Student: The target is a NUDIX domain-containing protein from Streptosporangiales.

Target sequence: MTREKSMPQLTFAQKAVIVDRDRILLVRKSAADPHNPGLWELPGGRLKTPMEPLAEQITREVLEETGFHVVPDQIIDLWDWQMPVGREIVRVIAVSRLCRVLGDPGKPCRARDDYLDEQAWHPLGLLGGLDVIPSQKPTMQRLPELIPSLSG

Starting minibinder: DDDDDEKEELQFQLKFSIAIAKALIEFAKSLKSNPNISPDYVKEMREKFKDVKKFFMEFYEELKEDVDDDDEDLKELKRLLKLLED

Here is the predicted structure of the unmutated complex.
């Protein structure tokens, strides 16, 4: 117990499920990433400040990581994982938020990021064979079931 | 001083918890509105909701001992936690 009042540690992440037809946009960690080199993940990240509304946080993270402007929509999944912090294990609570590209999804404007080395549209039906960050496997495996019909 | 730093950290965590609770409420609404989701997934998510809500209730109980009862963010968190009982 490191504090007199035993406050729980809260860590929260918001990840974008950016959908175009039957595909989602993923980003890949660079070979230099110390934990997950070369693995695919959903764009987004941990909430760093409570002063930024969630819709703004996810659109900013997506723009920075992929170069796409997106419109955030509903939260479609809730998941969690454990992360070592020193000698302690911290629970990270995460949501997957549906997003759609504002403009032409065929014209990515994202510049290559030094800590992310690739982005690509991946068919939903083929995610099971993709090398993904382990903590994100459960939400990615559920996406085909969770995403509302794209064709109506 | 240490008391002021502790109060600032508590307020930061309070606002942080509010943001998370709002996200959980959004998810709950989305879950109720999607009829194609499997019963097993719904059951799993209801159990996860209970677990996360329990986490927030413990956090709320600790925070209210150090935060003024009239604090607007504390009132908002209490309101949001009540909405999550569904």
């Amino acid at each position: 117990m490191t504090r007199e009042k035993s406050m729980p540690q809260l860590t929260f992440a918001q990840k974008a499920v950016i959908v175009d037809r039957d595909r989602i946009l993923l980003v890949r960690k660079s070979a230099a990433d110390p934990h997950n080199p070369g693995l695919w993940e959903l764009p987004g990240g941990r909430l760093k400040t409570p002063m930024e509304p969630l819709a703004e946080q996810i659109t900013r993270e997506v723009l920075e990581e992929t170069g796409f402007h997106v419109v955030p929509d509903q939260i479609i999944d809730l998941w969690d994982w454990q992360m070592p912090v020193g000698r302690e294990i911290v629970r990270v609570i995460a949501v997957s938020r549906l997003c759609r590209v504002l403009g032409d999804p065929g014209k990515p404007c994202r510049a290559r990021d030094d800590y992310l080395d690739e982005q690509a549209w991946h068919p939903l039906g083929l995610l099971g064979g993709l090398d993904v960050i382990p903590s994100q496997k459960p939400t990615m495996q559920r996406l085909p079931e969770l995403i509302p019909s794209l064709s109506g | 001083d240490d008391d002021d730093d502790e109060k600032e950290e508590l307020q930061f965590q309070l606002k942080f918890s509010i943001a998370i609770a709002k996200a959980l409420i959004e998810f709950a609404k989305s879950l109720k509105s999607n009829p194609n989701i499997s019963p097993d997934y719904v059951k799993e998510m209801r159990e996860k909701f209970k677990d996360v809500k329990k986490f927030f209730m413990e956090f709320y109980e600790e925070l209210k001992e150090d935060v003024d009862d009239d604090d607007e963010d504390l009132k908002e968190l209490k309101r949001l936690l009540k909405l999550l009982e569904d």

Tutor: All structures and outcomes here are computed predictions, not laboratory measurements.

Student: Should I prioritize Glu9→Asp/Glu62→Asn when choosing which binders to make?

Tutor: No particular reason; predicted binding is about unchanged. Binder position 9 has no stable contact with either side chain. In the binder's second helix, Glu62 lies against target Ser6 and Met7, while the shorter Asn keeps only Met7. The starting design remains our reference, the best so far, on which each mutant is built.

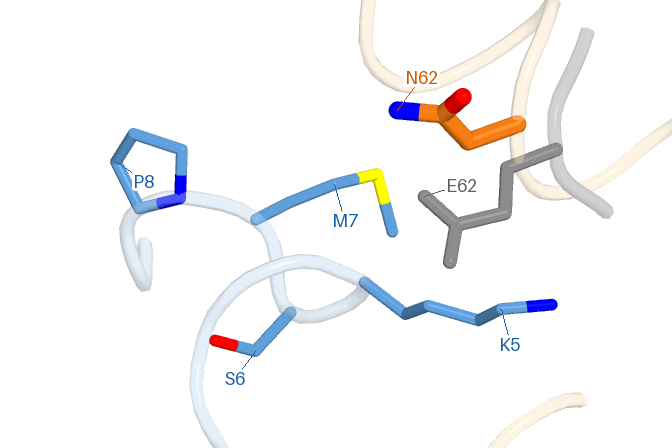
Glu62→Asn near target Ser6 and Met7, with the old side chain gray, the new one orange and target residues blue. Throughout, dashed lines are the polar contacts of just the one model drawn; only those that persist from model to model count as bonds in the text.

Student: Give a verdict on Ile20→Leu/Phe27→Ile: tighter, looser, or same binding?

Tutor: Looser, as modelled. Both sit in the binder's first helix. Leu20 keeps target Phe12 but trades Leu10 for Ile93. Phe27 covers the target stretch from Ile75 to Leu78, and Ile there loses Ile76. A compact, branched side chain may cover that surface poorly, though either mutation could be responsible.

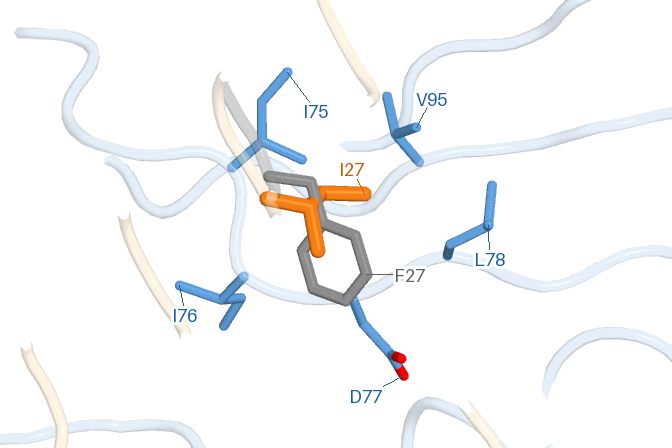
Phe27→Ile beside target Ile75 through Leu78.

Student: With Phe27→Leu/Glu62→Asp, is binding tightened or loosened?

Tutor: Seemingly neither, in the prediction. Leu27 reaches the same target residues as Phe, so a ring appears dispensable here. Asp62 loses target Met7 and only grazes Ser6, at little apparent cost.

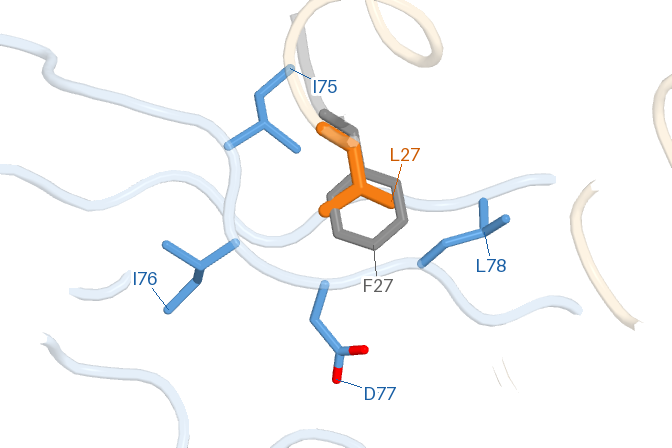
Phe27→Leu with target Ile75, Ile76, Asp77 and Leu78.

Student: Is Asp51→Ser/Leu63→Lys harmful or helpful to the complex?

Tutor: Neither; it is predicted to be roughly neutral. In the second helix, Asp51's salt bridge to target Arg91 becomes a hydrogen bond from Ser, which may be an adequate substitute. Lys63 gives up the contact Leu made with target Met7.

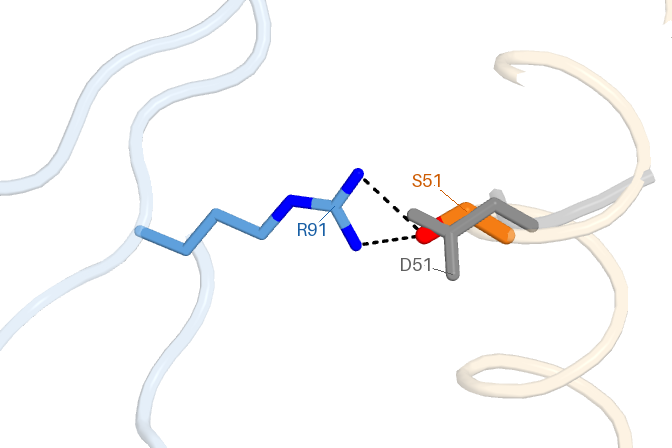
Asp51→Ser next to target Arg91.

Student: Rate Ser38→Asn/Val52→Leu: helps, hurts, or neutral?

Tutor: Neutral, by the prediction. Ser38, in the loop after the first helix, hydrogen-bonds to target Glu145, which Asn hardly reaches. In the second helix, Leu52 rests on target Ile93 just as Val does, so its extra carbon finds no new partner.

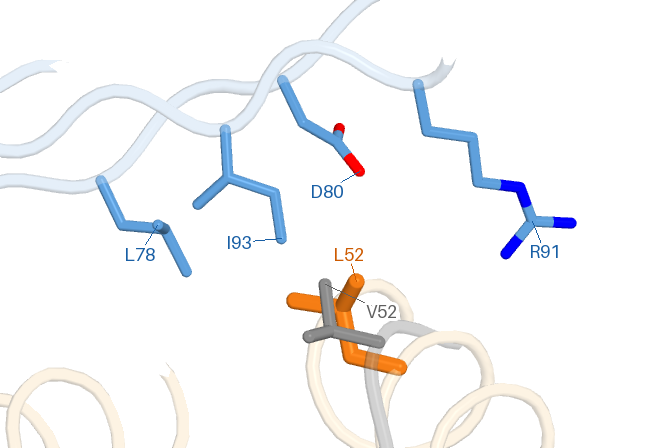
Val52→Leu near target Leu78 and Ile93.

Student: Does Glu26→Trp/Ser30→Ala deserve priority?

Tutor: No; predicted binding falls sharply. In the first helix, Glu26 forms a salt bridge with target Arg97, and Ser30 hydrogen-bonds to target Gln74 and the Ile75 backbone. Trp lies against all of these residues but has no charge to pair with Arg97, while Ala has no hydroxyl and only brushes Ile75. Losing these polar links together probably matters, though their shares cannot be separated.

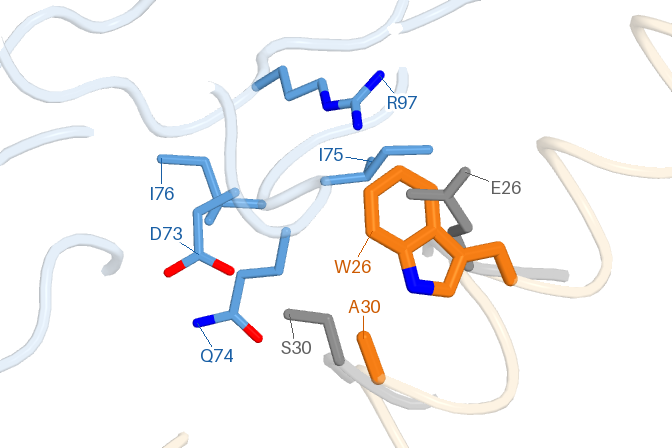
Glu26→Trp/Ser30→Ala near target Gln74, Ile75 and Arg97.

Student: Tighter, looser, or the same with Glu9→Asp/Asp66→Glu?

Tutor: About the same, as computed. Both swaps preserve the negative charge, and neither binder position holds a lasting target contact before or after.

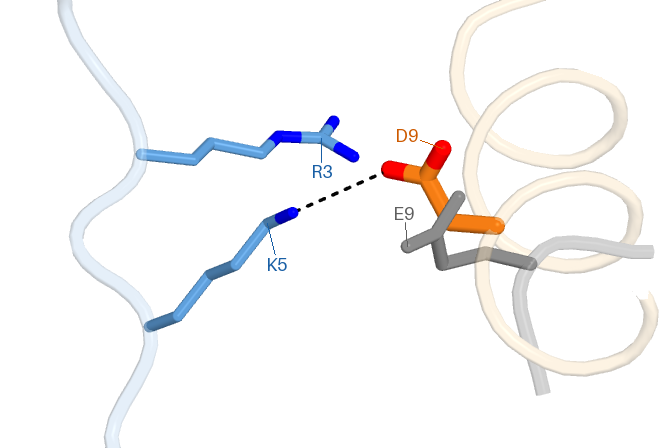
Glu9→Asp with target Arg3 and Lys5.

Student: Does Phe27→His/Asn34→Ser tighten or loosen binding?

Tutor: Apparently neither, in the model. His27 keeps target Ile75, Ile76 and Asp77 but loses Leu78. In the binder's loop, Ser34 drops Asn's hydrogen bond to the target Leu146 backbone and just skims Leu150. A new hydrogen bond from binder Gln13 to the target Leu10 backbone may compensate.

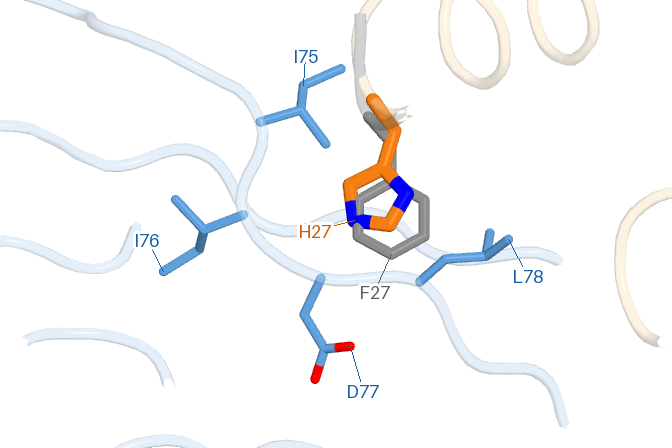
Phe27→His alongside target Ile75 through Leu78.

Student: Would Phe12→Thr/Phe16→Tyr harm or help the complex?

Tutor: Neither, going by the prediction. Both are in the first helix. Binder Phe12 rests on target Thr49 and Pro50, and the small Thr scarcely meets Pro50. Tyr16 keeps target Leu47 and Pro50 and loses target Phe12, while its hydroxyl allows hydrogen bonds to the backbone of Leu47 and Lys48. Gains and losses may cancel.

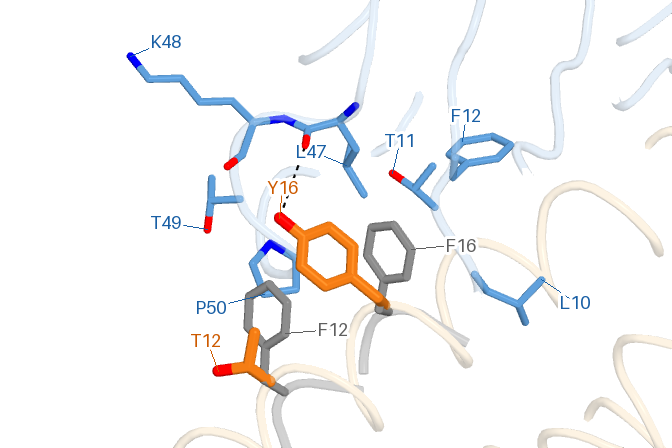
Phe12→Thr/Phe16→Tyr near target Phe12, Leu47, Lys48, Thr49 and Pro50.

Student: How do you rate Ala23→Met/Phe59→Tyr?

Tutor: It hurts predicted binding. In the first helix, Ala23 touches target Phe12, and Met extends to Gln14, Leu54 and Val95 as well. Yet binder Phe27 loses target Ile76 and binder Ser30 loses Gln74, so the longer side chain may wedge its neighbours away. In the second helix, Tyr59 also loses Phe's contact with target Met7, which could equally contribute.

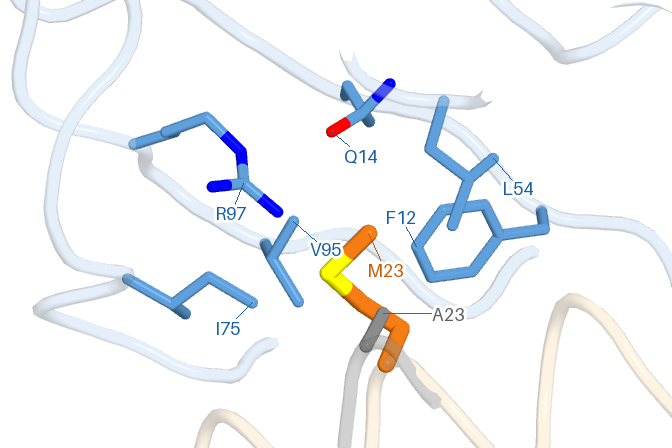
Ala23→Met among target Phe12, Gln14, Leu54 and Val95.

Student: Should I put Phe27→Ile/Met45→Leu high on my list?

Tutor: No, move it down; binding is predicted to fall. Ile27 keeps target Ile75 and Leu78 but loses Ile76 and Asp77. In the second helix, Leu45 settles against target Leu78, which Met only grazes. Both mutants with Ile27 lose Ile76 and fare worse, which casts suspicion on that mutation without isolating it.

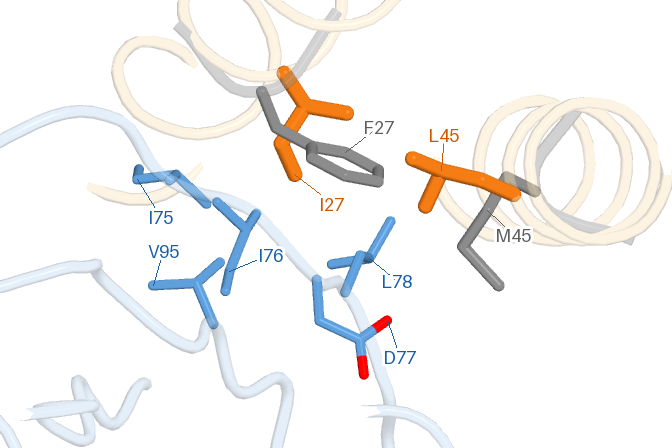
Phe27→Ile with target Ile75, Ile76, Asp77 and Leu78.

Student: What is the verdict on Asp1→Ser/Phe16→Tyr?

Tutor: Tighter, as predicted, and this mutant becomes the reference. The binder's first residue has no stable target contact either way. Tyr16 retains Phe's packing on target Phe12, Leu47 and Pro50, adds Thr11, and hydrogen-bonds to the backbone of Phe12 and Leu47. That makes Tyr the likelier cause, since it adds polar bonds while keeping a ring. Its earlier neutral showing may reflect the accompanying loss of the binder's own Phe12.

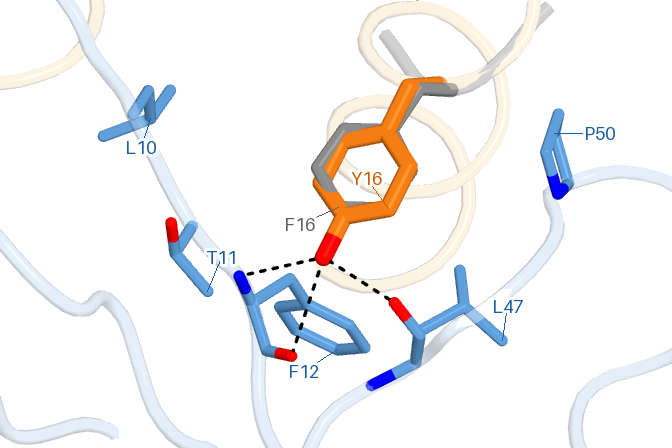
Phe16→Tyr among target Thr11, Phe12, Leu47 and Pro50.

Student: With Phe27→Tyr/Asn36→Leu, does binding tighten or loosen?

Tutor: Neither, by the look of the prediction. Tyr27 covers target Ile75 through Leu78 like Phe, but its hydroxyl gains no hydrogen bond to the target. In the loop, Leu36 loses Asn's hydrogen bond to target Ser151. The reference stays.

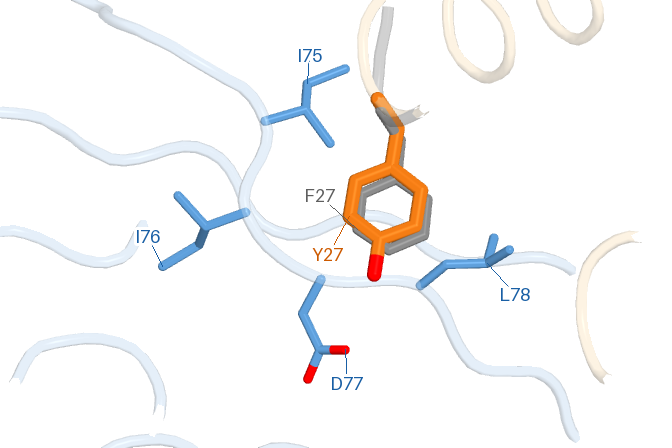
Phe27→Tyr beside target Ile75 through Leu78.

Student: Is Lys15→Ile/Ser30→Phe harmful or helpful?

Tutor: Helpful, according to the model, and both mutations join the reference. In the first helix, Lys15 touches target Pro50, while Ile also reaches Met51. Phe30 gives up Ser's hydrogen bond to the target Ile75 backbone but spreads across Gln74, Ile75, Ile76 and Leu150. Binder Ala19, Ile20 and Ala23 gain packing too, although Tyr16 loses its bond to the target Phe12 backbone. Burying more hydrophobic surface plausibly explains the gain, with neither mutation earning sole credit.

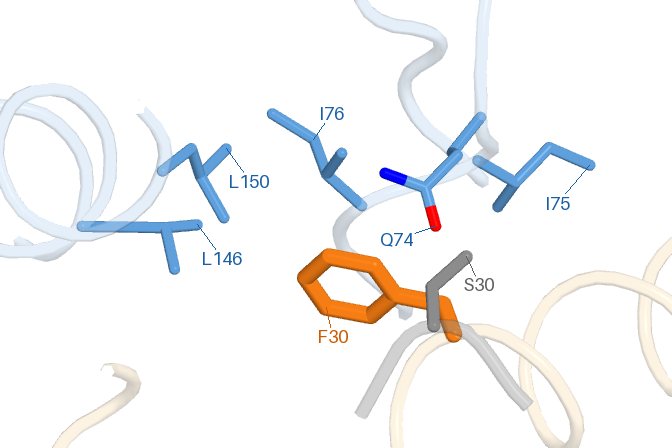
Ser30→Phe near target Gln74, Ile75, Ile76 and Leu150.

Student: Rate Ile15→Asn/Val52→Ile: helps, hurts, or neutral?

Tutor: Hurts, in the prediction. Asn15 still meets target Pro50 and Met51, but a polar amide probably suits those greasy residues less well. Val52 now touches target Leu78 and Ile93, and Ile keeps only Ile93. Binder Ala19, Ala23 and Phe30 also lose some newly gained packing, suggesting a shifted fit.

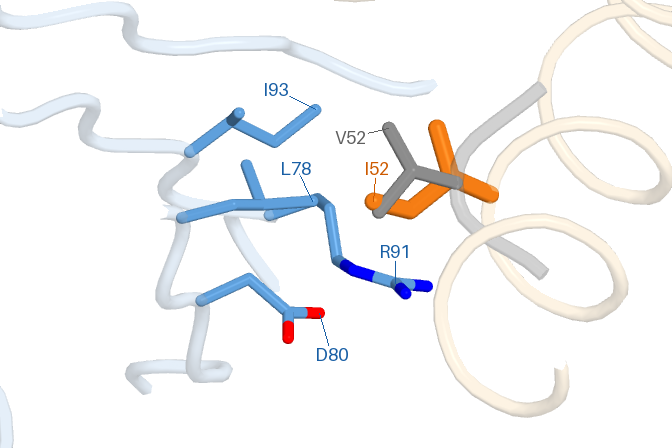
Val52→Ile near target Leu78 and Ile93.

Student: Is Tyr41→Leu/Phe55→Met worth prioritizing?

Tutor: Not particularly; expected binding stays about level. Both are in the second helix. Leu41 loses Tyr's hydrogen bonds to target Asp77 and the Ile76 backbone, but keeps Arg142 and Leu146 and adds Glu145. Met55 leaves target Met7, Pro8 and Leu10 for Asp80 and Ile93, retaining Arg91. The new packing may offset the losses.

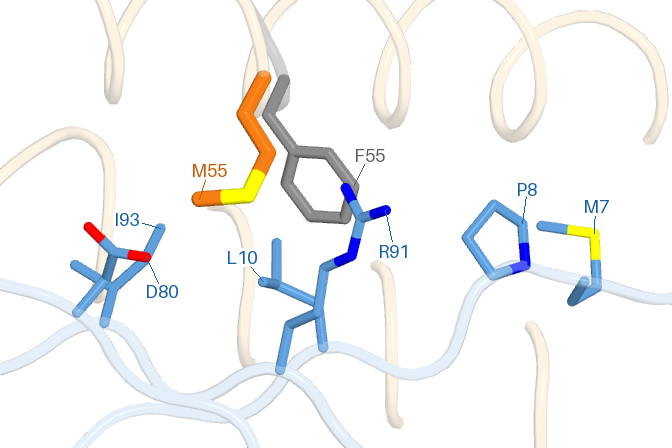
Phe55→Met with target Met7, Pro8, Leu10, Asp80, Arg91 and Ile93.

Student: Your verdict on Phe30→Tyr/Glu65→Asp: tighter, looser, or the same?

Tutor: Much the same, as modelled. Tyr30 keeps target Gln74 and Ile76 but loses Ile75 and Leu150. In the second helix, Asp65 forms a salt bridge with target Arg3, where Glu has no stable partner. These effects may balance.

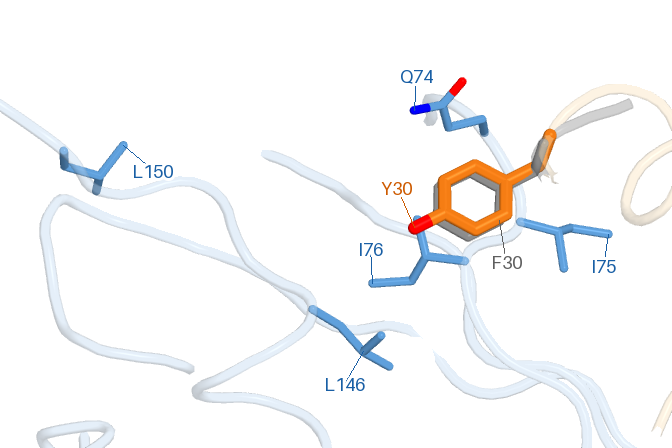
Phe30→Tyr near target Gln74, Ile75, Ile76 and Leu150.

Student: With Phe27→Met/Asp66→Val, is binding tightened or loosened?

Tutor: Loosened, the prediction suggests. Met27 keeps target Ile75 through Asp77 but loses Leu78. His27 loses that too in a neutral mutant, so this alone is a poor explanation. Val66 removes the salt bridge Asp makes with target Lys5 in this reference, and binder Phe55 and Glu62 lose contacts within target Ser6 to Pro8. A weaker hold on the target's N-terminal segment may contribute.

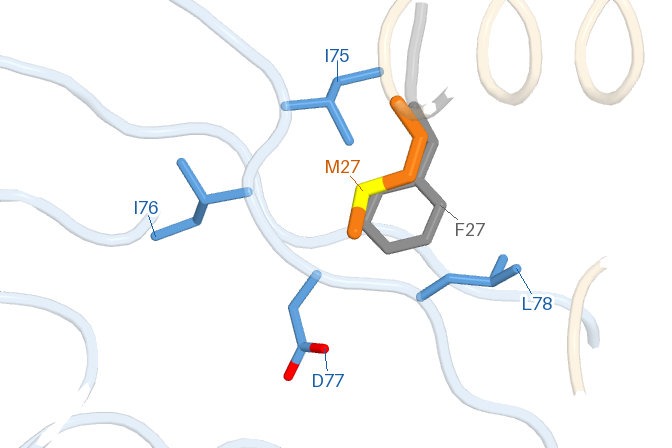
Phe27→Met against target Ile75 through Leu78.

Student: Which design is best overall?

Tutor: The one carrying Asp1→Ser/Lys15→Ile/Phe16→Tyr/Ser30→Phe. It is predicted to bind far better than the start, with a confidently modelled interface.

Final sequence: SDDDDEKEELQFQLIYSIAIAKALIEFAKFLKSNPNISPDYVKEMREKFKDVKKFFMEFYEELKEDVDDDDEDLKELKRLLKLLED

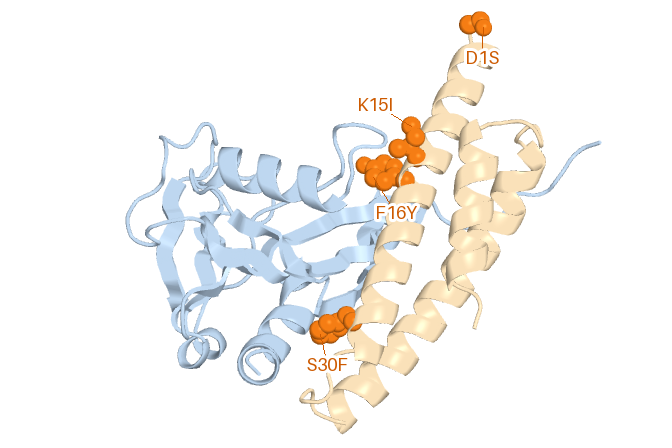
The whole final complex, with the target pale blue, the binder pale orange and side chains that differ from the start as orange spheres.

Student: What does this target want from a binder?

Tutor: The predictions favor broad hydrophobic coverage edged with polar contacts, though paired mutations leave individual credit uncertain. On the binder's first helix, they favor Ile15 against target Pro50 and Met51, and Tyr16 against target Phe12 and Leu47. Tyr16's backbone hydrogen bonds vary between models and are absent from the final one. Binder Ile20 and the small Ala23 also cover target Phe12.

Binder positions 27 and 30 cover target Gln74 through Leu78. Phe suits both, with Leu, His or Tyr tolerated at 27 and Tyr at 30. Beside them, binder Glu26 pairs with target Arg97. On the second helix, Val52 fits target Leu78 and Ile93, while Phe55, Phe56 and Phe59 cover target Leu10. Binder Glu44, Lys48 and Asp66 pair with target Arg142, Asp80 and Lys5, respectively.

The predictions argue most strongly against removing the charge at binder position 26 while shrinking 30 to Ala. They also disfavor Ile at 27, and the pairs Ala23→Met/Phe59→Tyr, Ile15→Asn/Val52→Ile and Phe27→Met/Asp66→Val.